Design review of a nanobody against a LysR family transcriptional regulator

The target was a LysR family transcriptional regulator from Actinomycetes.

Target sequence: MEIRSLQYAVTLAEELHFGRAARRHHIATPPFGRHIRRLERELGRTLFQRSSRRVTLTPEGERFVDRARAILADINELAASLRADGGMPYAREPHRHSGPPRPCSCWGARRRST

Starting nanobody, numbered sequentially along the chain: QVQLVESGGGLVQAGASLRLSCAASGSISSVDIEWVGWYRQAPGKQRELVAAIMDDTNETNYADSVKGRFTISRDRAKNMVYLQMNSLKPEDTAVYYCNFDYDRGGEDYESWGQGTQVTVSS

Co-folded model of the target and the binder:
């Protein structure tokens, strides 16, 4: 299971439309759809219902996407901590808490996760 | 497993219309078709998506360069897919390929036709 598959699933959950989701990732719609189908096959679970002329999340899809968002946020925080080390003596811990930022913390320490 | 044959290409003048057809045959009833589409490739360029339709929802998607001029449609009873091309421009000159994206036995498959030439003269 690739990080790209998490990103695509989160985007499709936001758009509930394959064409719009694919455009956000700058790929054609059929390859995007294929990535989602492969993810569902790998998980053995349907995340998106594709019936009744629309796309909706299944209950398992909702749980998956919620967790996928958290995983992606942690990956982004990891990358941000390394960039701060490269640009400053010591970067602070990423935001997403009421606690103080680490050494390089400034005003952005109170921001929410993404 | 699924064989595709395109037809309807030809030489036309700018501003004209053309209708491409794609006949699907073979193991169609034994596969789970997800996307059906038309791609094109001009000389020296990469193959690009022109139009696609999702079999389950009928969602359609078009390249920006053809929106408002081209229409994809599907006749599932006849195993046909069509591309109506209106207001043709010289930039539409390419080989057009039909593509079916489907699942068989838990594996991904694509079928491609041999292509049909569309040439638009100014």
């Amino acid at each position: 299971m690739e990080i790209r598959s998490l990103q695509y699933a989160v985007t499709l959950a936001e758009e509930l439309h394959f064409g719009r989701a694919a455009r956000r990732h700058h790929i054609a719609t059929p390859p995007f759809g294929r990535h989602i189908r492969r993810l569902e096959r790998e998980l053995g679970r349907t995340l998106f219902q594709r019936s009744s002329r629309r796309v909706t999340l299944t209950p398992e899809g909702e749980r998956f996407v919620d967790r996928a968002r958290a995983i992606l946020a942690d990956i982004n925080e990891l990358a941000a901590s390394l960039r701060a080390d490269g640009g400053m003596p010591y970067a602070r811990e990423p935001h997403r808490h009421s606690g103080p930022p680490r050494p390089c913390s400034c005003w952005g320490a109170r921001r929410r996760s993404t | 497993q699924v064989q595709l044959v395109e037809s309807g290409g030809g030489l036309v003048q700018a501003g004209a219309s053309l209708r491409l057809s794609c006949a699907a045959s073979g193991s169609i009833s034994s596969v789970d078709i997800e996307w059906v589409g038309w791609y094109r490739q001009a000389p020296g360029k990469q193959r690009e998506l022109v139009a696609a339709i999702m079999d389950d929802t009928n969602e359609t998607n078009y390249a920006d360069s053809v929106k408002g001029r081209f229409t994809i449609s599907r006749d599932r009873a006849k195993n046909m897919v069509y591309l109506q091309m209106n207001s043709l421009k010289p930039e539409d000159t390419a080989v057009y390929y039909c593509n079916f994206d489907y699942d068989r036995g838990g594996e991904d498959y694509e079928s491609w036709g041999q292509g049909t030439q569309v040439t638009v003269s100014s």

All structures described here are computed models of the complex, and the binding outcomes are predictions drawn from them, not measurements.

M54E+D56V+E110T increased predicted affinity over the starting nanobody and became the reference. In CDR2, E54 kept the methionine's contact with target F18 and formed salt bridges to target R37 and R50, while V56 rested against target R50 and S51, where aspartate had only grazed R50. In CDR3, T110 replaced a salt bridge to target R34 with a hydrogen bond. Binder E34 also traded its bridge to target R50 for one to R41. The CDR2 gains may explain the result, but no mutation was tested alone.

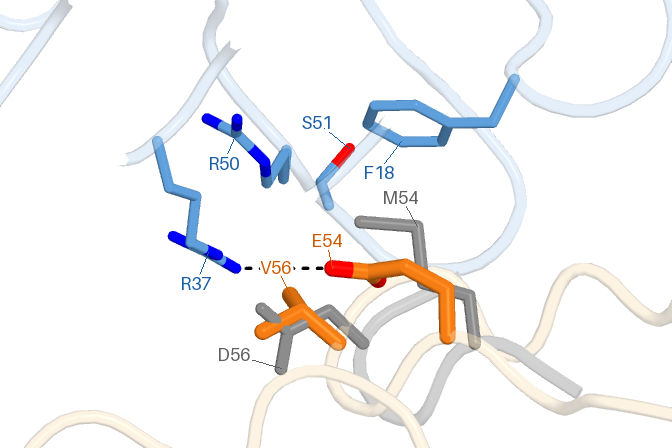
M54E and D56V beside target F18, R37, R50 and S51, with old side chains gray, new ones orange and target residues blue. Each close-up shows one of several predicted models, with close polar atoms joined by dashes; some don't hold up in repeat predictions, and the text doesn't count them.

E59A made the modelled interaction much weaker. This CDR2 glutamate had lain against target H17 and F18, hydrogen bonding to H17 and the backbone of F18 and G19. An alanine side chain cannot make those bonds, and the variant had no reliable binding pose, suggesting that E59 was an anchor.

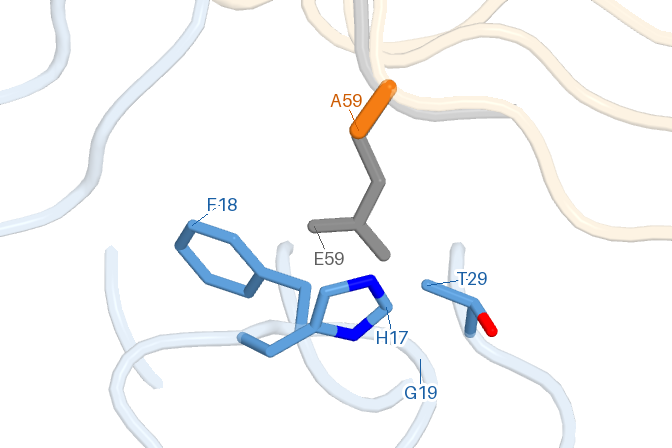
E59A with target H17, F18, G19 and T29.

With W35D+D101Q, computed binding went down sharply. W35 in CDR1 had covered target F18, T29, P30 and G33, and D101 in CDR3 had paired with target R34. The complex could not be modelled with confidence. Placing a charge on a largely nonpolar patch and removing a salt bridge could each have contributed.

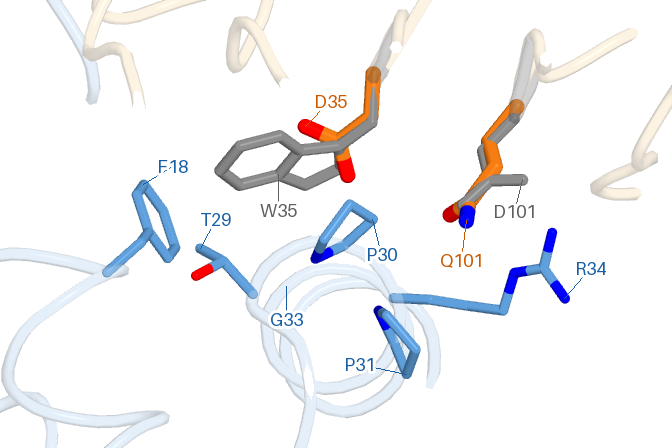
W35D+D101Q laid onto the reference pose, near target F18, T29, P30, G33 and R34.

T57I was predicted to strengthen binding and was carried into the reference. The CDR2 threonine had touched target R50 and shared a backbone hydrogen bond with R53. Isoleucine gave up that bond but nestled among target F18, R50, R53 and R54. Its larger, nonpolar side chain probably suited the aromatic ring and the hydrocarbon stems of the arginines.

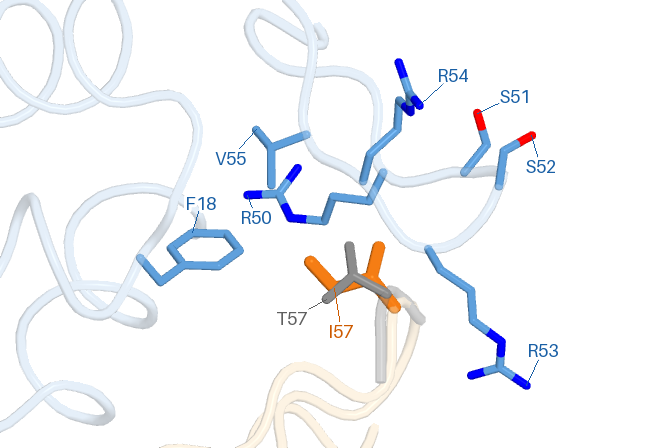
T57I among target F18, R50, R53 and R54.

E34R+D103Y scored far below the reference. Binder E34 in CDR1 had formed salt bridges with target R34 and R41, and D103 in CDR3 with R41. No dependable pose emerged. Removing both acids while adding a positive charge probably turned attraction into repulsion along this arginine-rich helix.

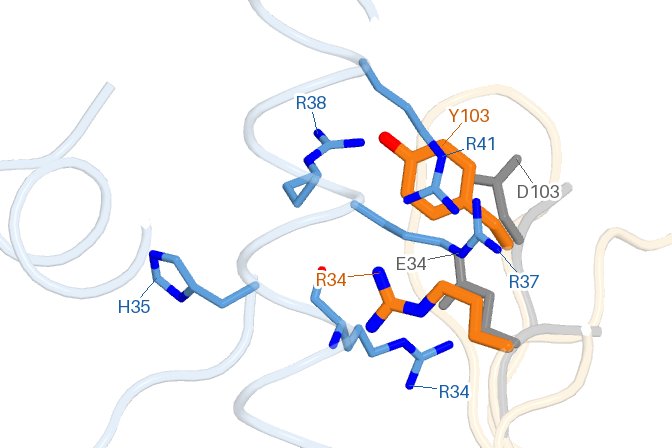
E34R+D103Y placed on the reference pose, with target R34, R37, R38 and R41.

Predicted affinity decreased greatly with N61T+Y102L. In CDR2, T61 stayed against target T29 and added a hydrogen bond to it, but in CDR3, L102 lost the backbone hydrogen bond that tyrosine had made to target R34. Salt bridges from binder E34 to target R41 and from binder E54 to target R37 also disappeared, so the wider losses apparently outweighed the local gain.

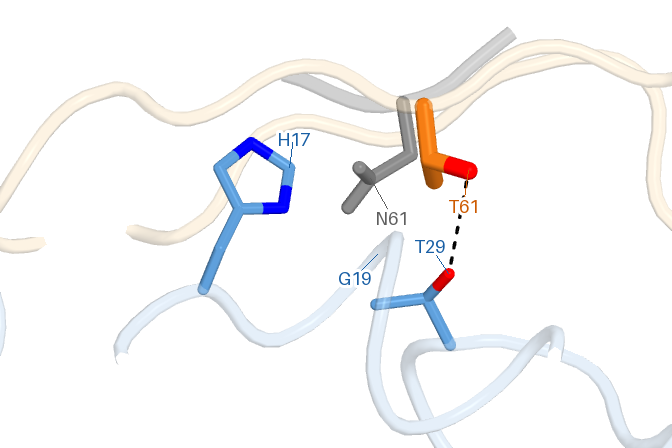
N61T next to target H17, G19 and T29.

D101N+Y109M was predicted to weaken binding severely. Both CDR3 residues had held target R34, D101 through a salt bridge and Y109 through its backbone. Asparagine keeps roughly the shape of aspartate without the charge, which may have mattered, but the second mutation and an uncertain pose left the cause open.

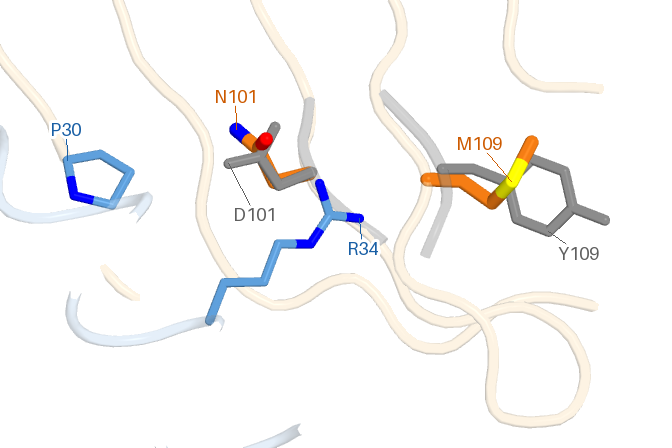
D101N+Y109M overlaid on the reference pose, beside target P30 and R34.

The modelled interaction got far weaker with W35Y+G106Y. Tyrosine offers less surface than tryptophan to the patch around target F18 and P30. In CDR3, G106 had only brushed target R41, and a bulky replacement might have crowded or stiffened the loop. Without a trustworthy pose, neither explanation could be preferred.

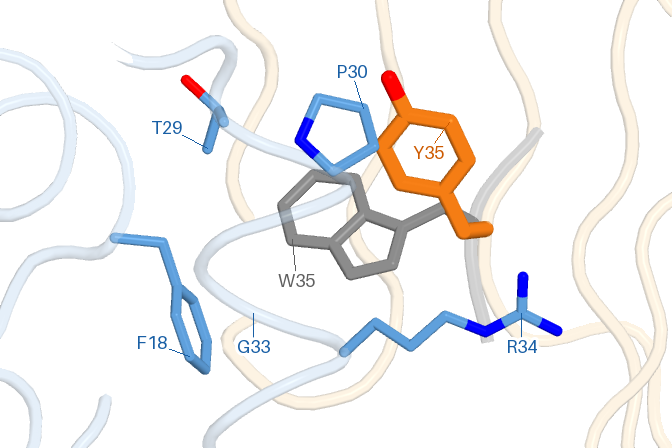
W35Y on the reference pose, with target F18, T29, P30, G33 and R34.

For I57H+E59Q+T110W, computed binding fell steeply. The mutations put a polar ring where I57 had packed by target F18, neutralized the glutamate that bound the backbone of target F18 and G19, and added bulk where T110 had hydrogen bonded to target R34. The nanobody could not be placed reliably, and any of these changes might have been responsible.

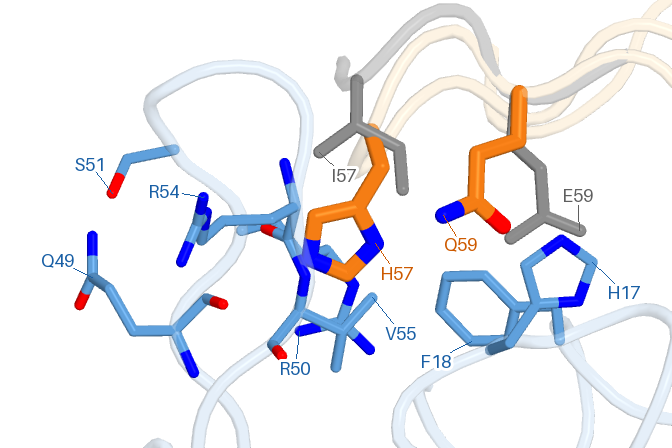
I57H and E59Q superimposed on the reference pose, near target H17, F18, R50 and R54.

Y102T alone caused a large decrease in predicted affinity. The tyrosine's only steady contact had been a backbone hydrogen bond to target R34, which threonine could in principle retain, yet the pose became uncertain. The contacts did not explain this. Since leucine had also accompanied a large loss, the aromatic ring may have supported the shape of CDR3.

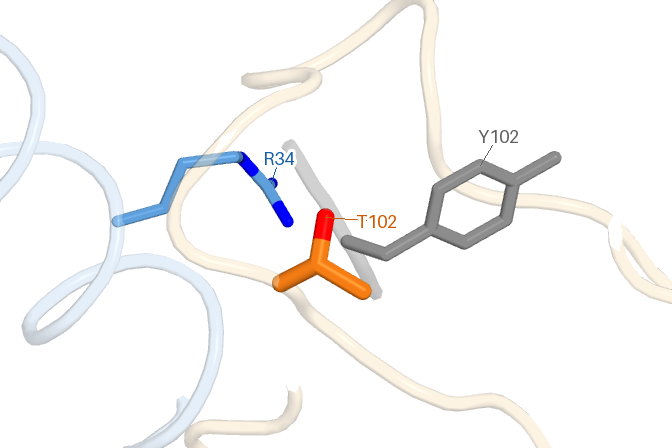
Y102T beside target R34.

A52D+E59M scored much lower than the reference. In CDR2, the small A52 had sat against target P30, where aspartate would probably bury a charge. Methionine could not reproduce the hydrogen bonds from E59 to the target backbone. As with E59A, no convincing pose was found, so the separate cost of A52D remained unknown.

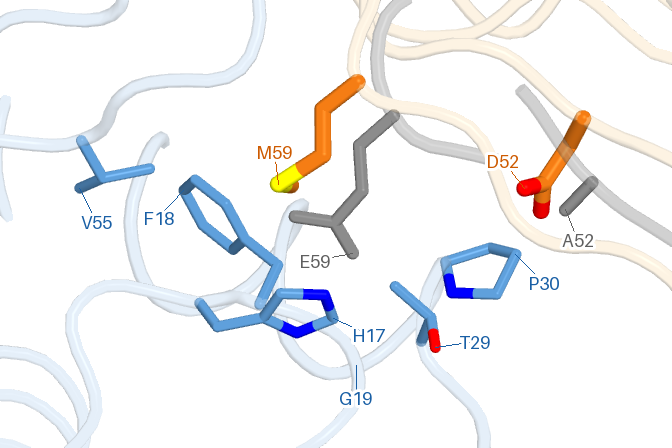
A52D+E59M with target H17, F18, G19 and P30.

V56D+I57T+D101Q greatly weakened the modelled interaction. It restored the starting residues where valine and isoleucine had packed around target R50, and removed the charge that paired with target R34. The pose was unreliable, but reversing the favorable T57I mutation probably accounted for part of the loss.

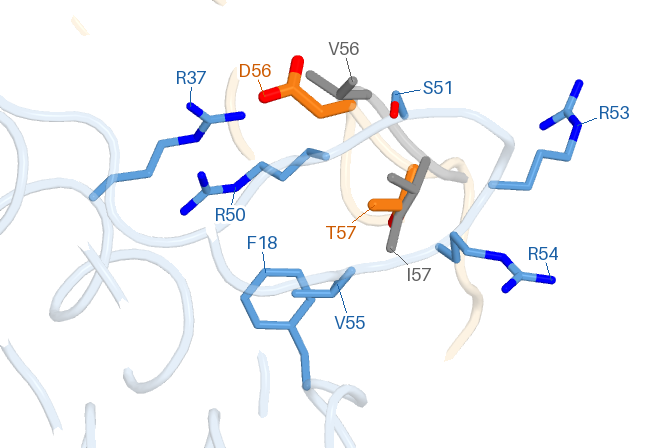
V56D and I57T laid onto the reference pose, near target F18, R50, R53 and R54.

With D103K, computed binding went far down. The CDR3 aspartate had formed a salt bridge with target R41, and lysine would bring a like charge toward that arginine and its neighbors. No well-defined pose remained, consistent with a need for negative charge here.

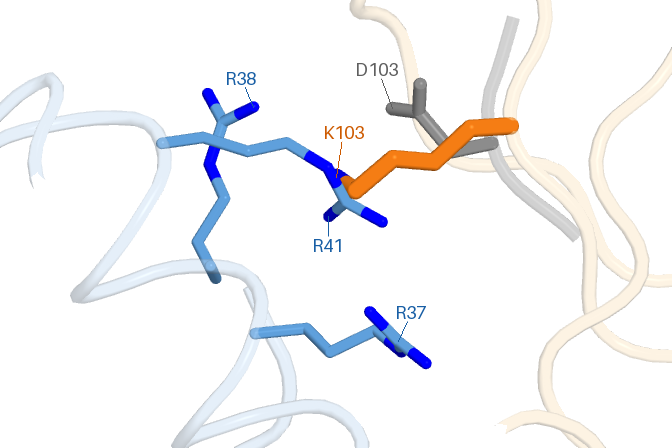
D103K on the reference pose, with target R37, R38 and R41.

D101E decreased predicted affinity. Glutamate preserved the salt bridge to target R34 but no longer packed against it, and binder Y109 lost its backbone hydrogen bond to the same arginine. Side-chain length therefore seemed to matter even with the charge conserved.

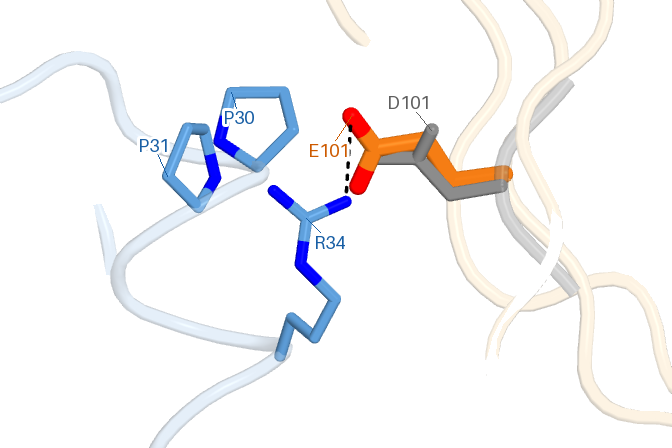
D101E near target P30, P31 and R34.

E54V left the modelled interaction much weaker. The CDR2 glutamate had rested on target F18 while reaching target R37 with a salt bridge. Valine is shorter and uncharged, and the variant did not settle into a credible pose. Both reach and negative charge may have mattered at this position.

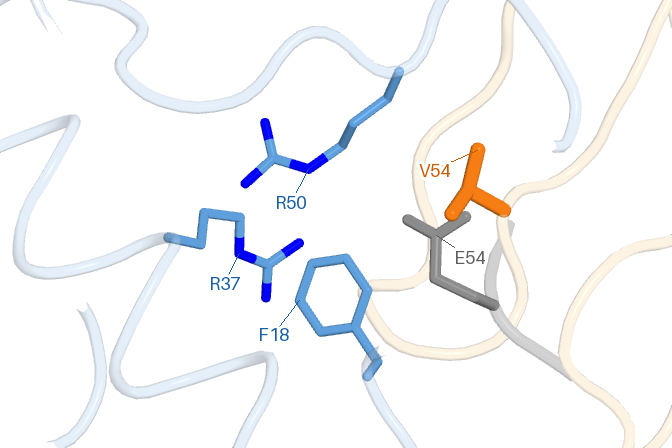
E54V with target F18, R37 and R50.

N58G+Y109G scored below the reference. Position 58 in CDR2 had no persistent target contact before or after, while G109 in CDR3 lost the backbone bond to target R34. Binder E34, W35 and L49 also lost contacts, although D103 and D108 gained some packing. The glycines may have made the loops too flexible.

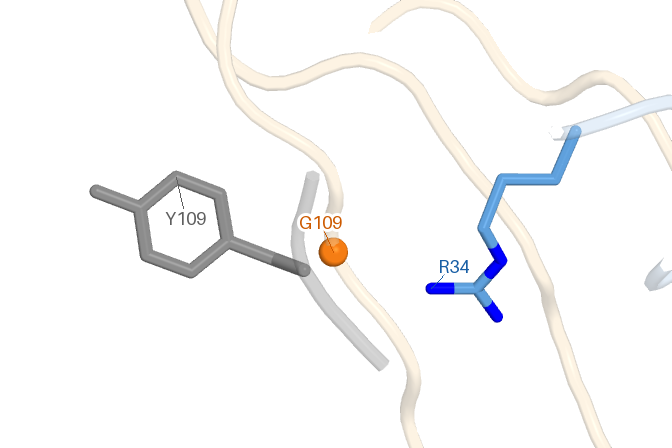
Y109G beside target R34.

N61S+G106N+D108S was predicted to weaken binding greatly. S61 in CDR2 gained a hydrogen bond to target T29, and N106 in CDR3 made one through its backbone to target R41. Nearby, however, S108 offered only a hydrogen bond to target R41, where aspartate had formed salt bridges with both R34 and R41. Binder E34 and E54 also lost their bridges to target R41 and R37, respectively, although binder D103 gained one to R37. The new bonds probably could not make up for the lost charge pairing.

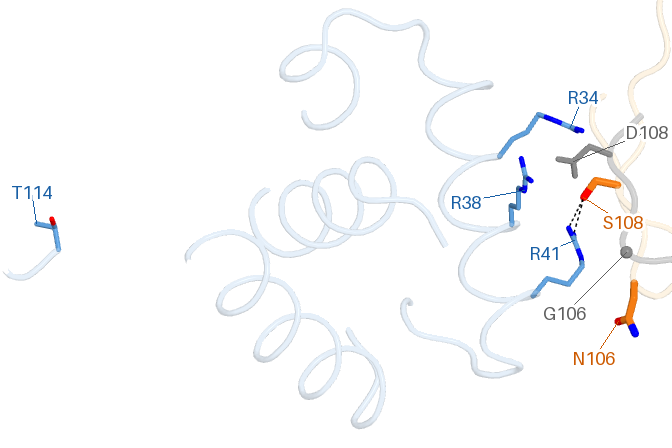
D108S and G106N near target R34, R38 and R41.

D55E+G105S scored above the reference and replaced it. Neither position 55 in CDR2 nor position 105 in CDR3 had a lasting contact with the target before or after mutation, so the contacts did not explain the gain. An indirect effect on loop shape was possible.

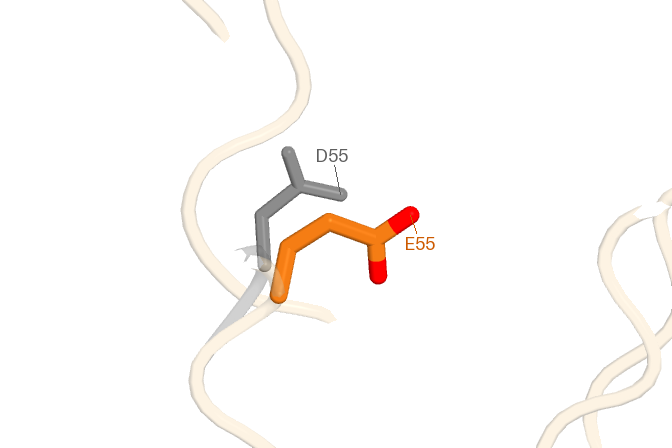
D55E, with no target residue close enough to be drawn.

That variant was the best overall, carrying M54E+D55E+D56V+T57I+G105S+E110T relative to the starting nanobody. It scored far above the start, and its interface was modelled with confidence.

Final nanobody: QVQLVESGGGLVQAGASLRLSCAASGSISSVDIEWVGWYRQAPGKQRELVAAIEEVINETNYADSVKGRFTISRDRAKNMVYLQMNSLKPEDTAVYYCNFDYDRSGEDYTSWGQGTQVTVSS

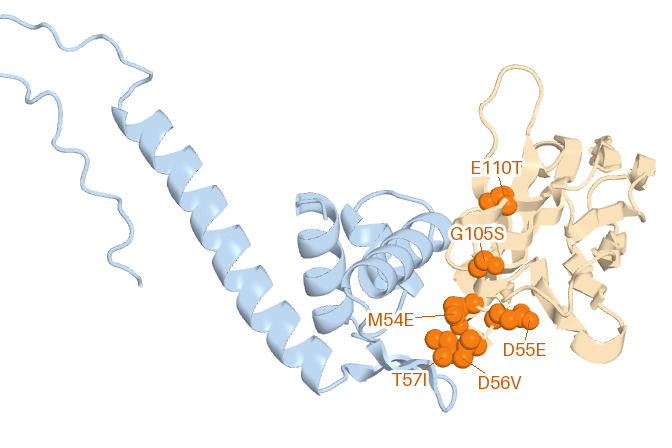
The whole final complex, with the target pale blue, the binder pale orange and side chains that differ from the start as orange spheres.

Taken together, the predictions favored a binder that met the target's arginine-rich helix with acidic side chains. In the final model, binder E34 paired with target R37 and R41, E54 with R37, D101 with R34, D103 with R41, and D108 with R38 and R41. Single mutations supported glutamate over valine at binder position 54, aspartate over lysine at 103, and aspartate over the longer glutamate at 101. Away from that helix, the models favored glutamate at binder position 59, apparently to hold the backbone of target F18 and G19.

The predictions also favored nonpolar packing beside these charges, most clearly from isoleucine at binder position 57, among target F18 and the neighboring arginines. Binder W35 over target F18 and P30, the small A52 against P30 and V56 against R50 fitted the same pattern, though they were only changed in combinations. Tyrosine was preferred at binder position 102, possibly for loop shape. The models argued against positive charge facing the arginines, against removing the paired acids or E59, and, less directly, against charged or polar replacements at the nonpolar contacts.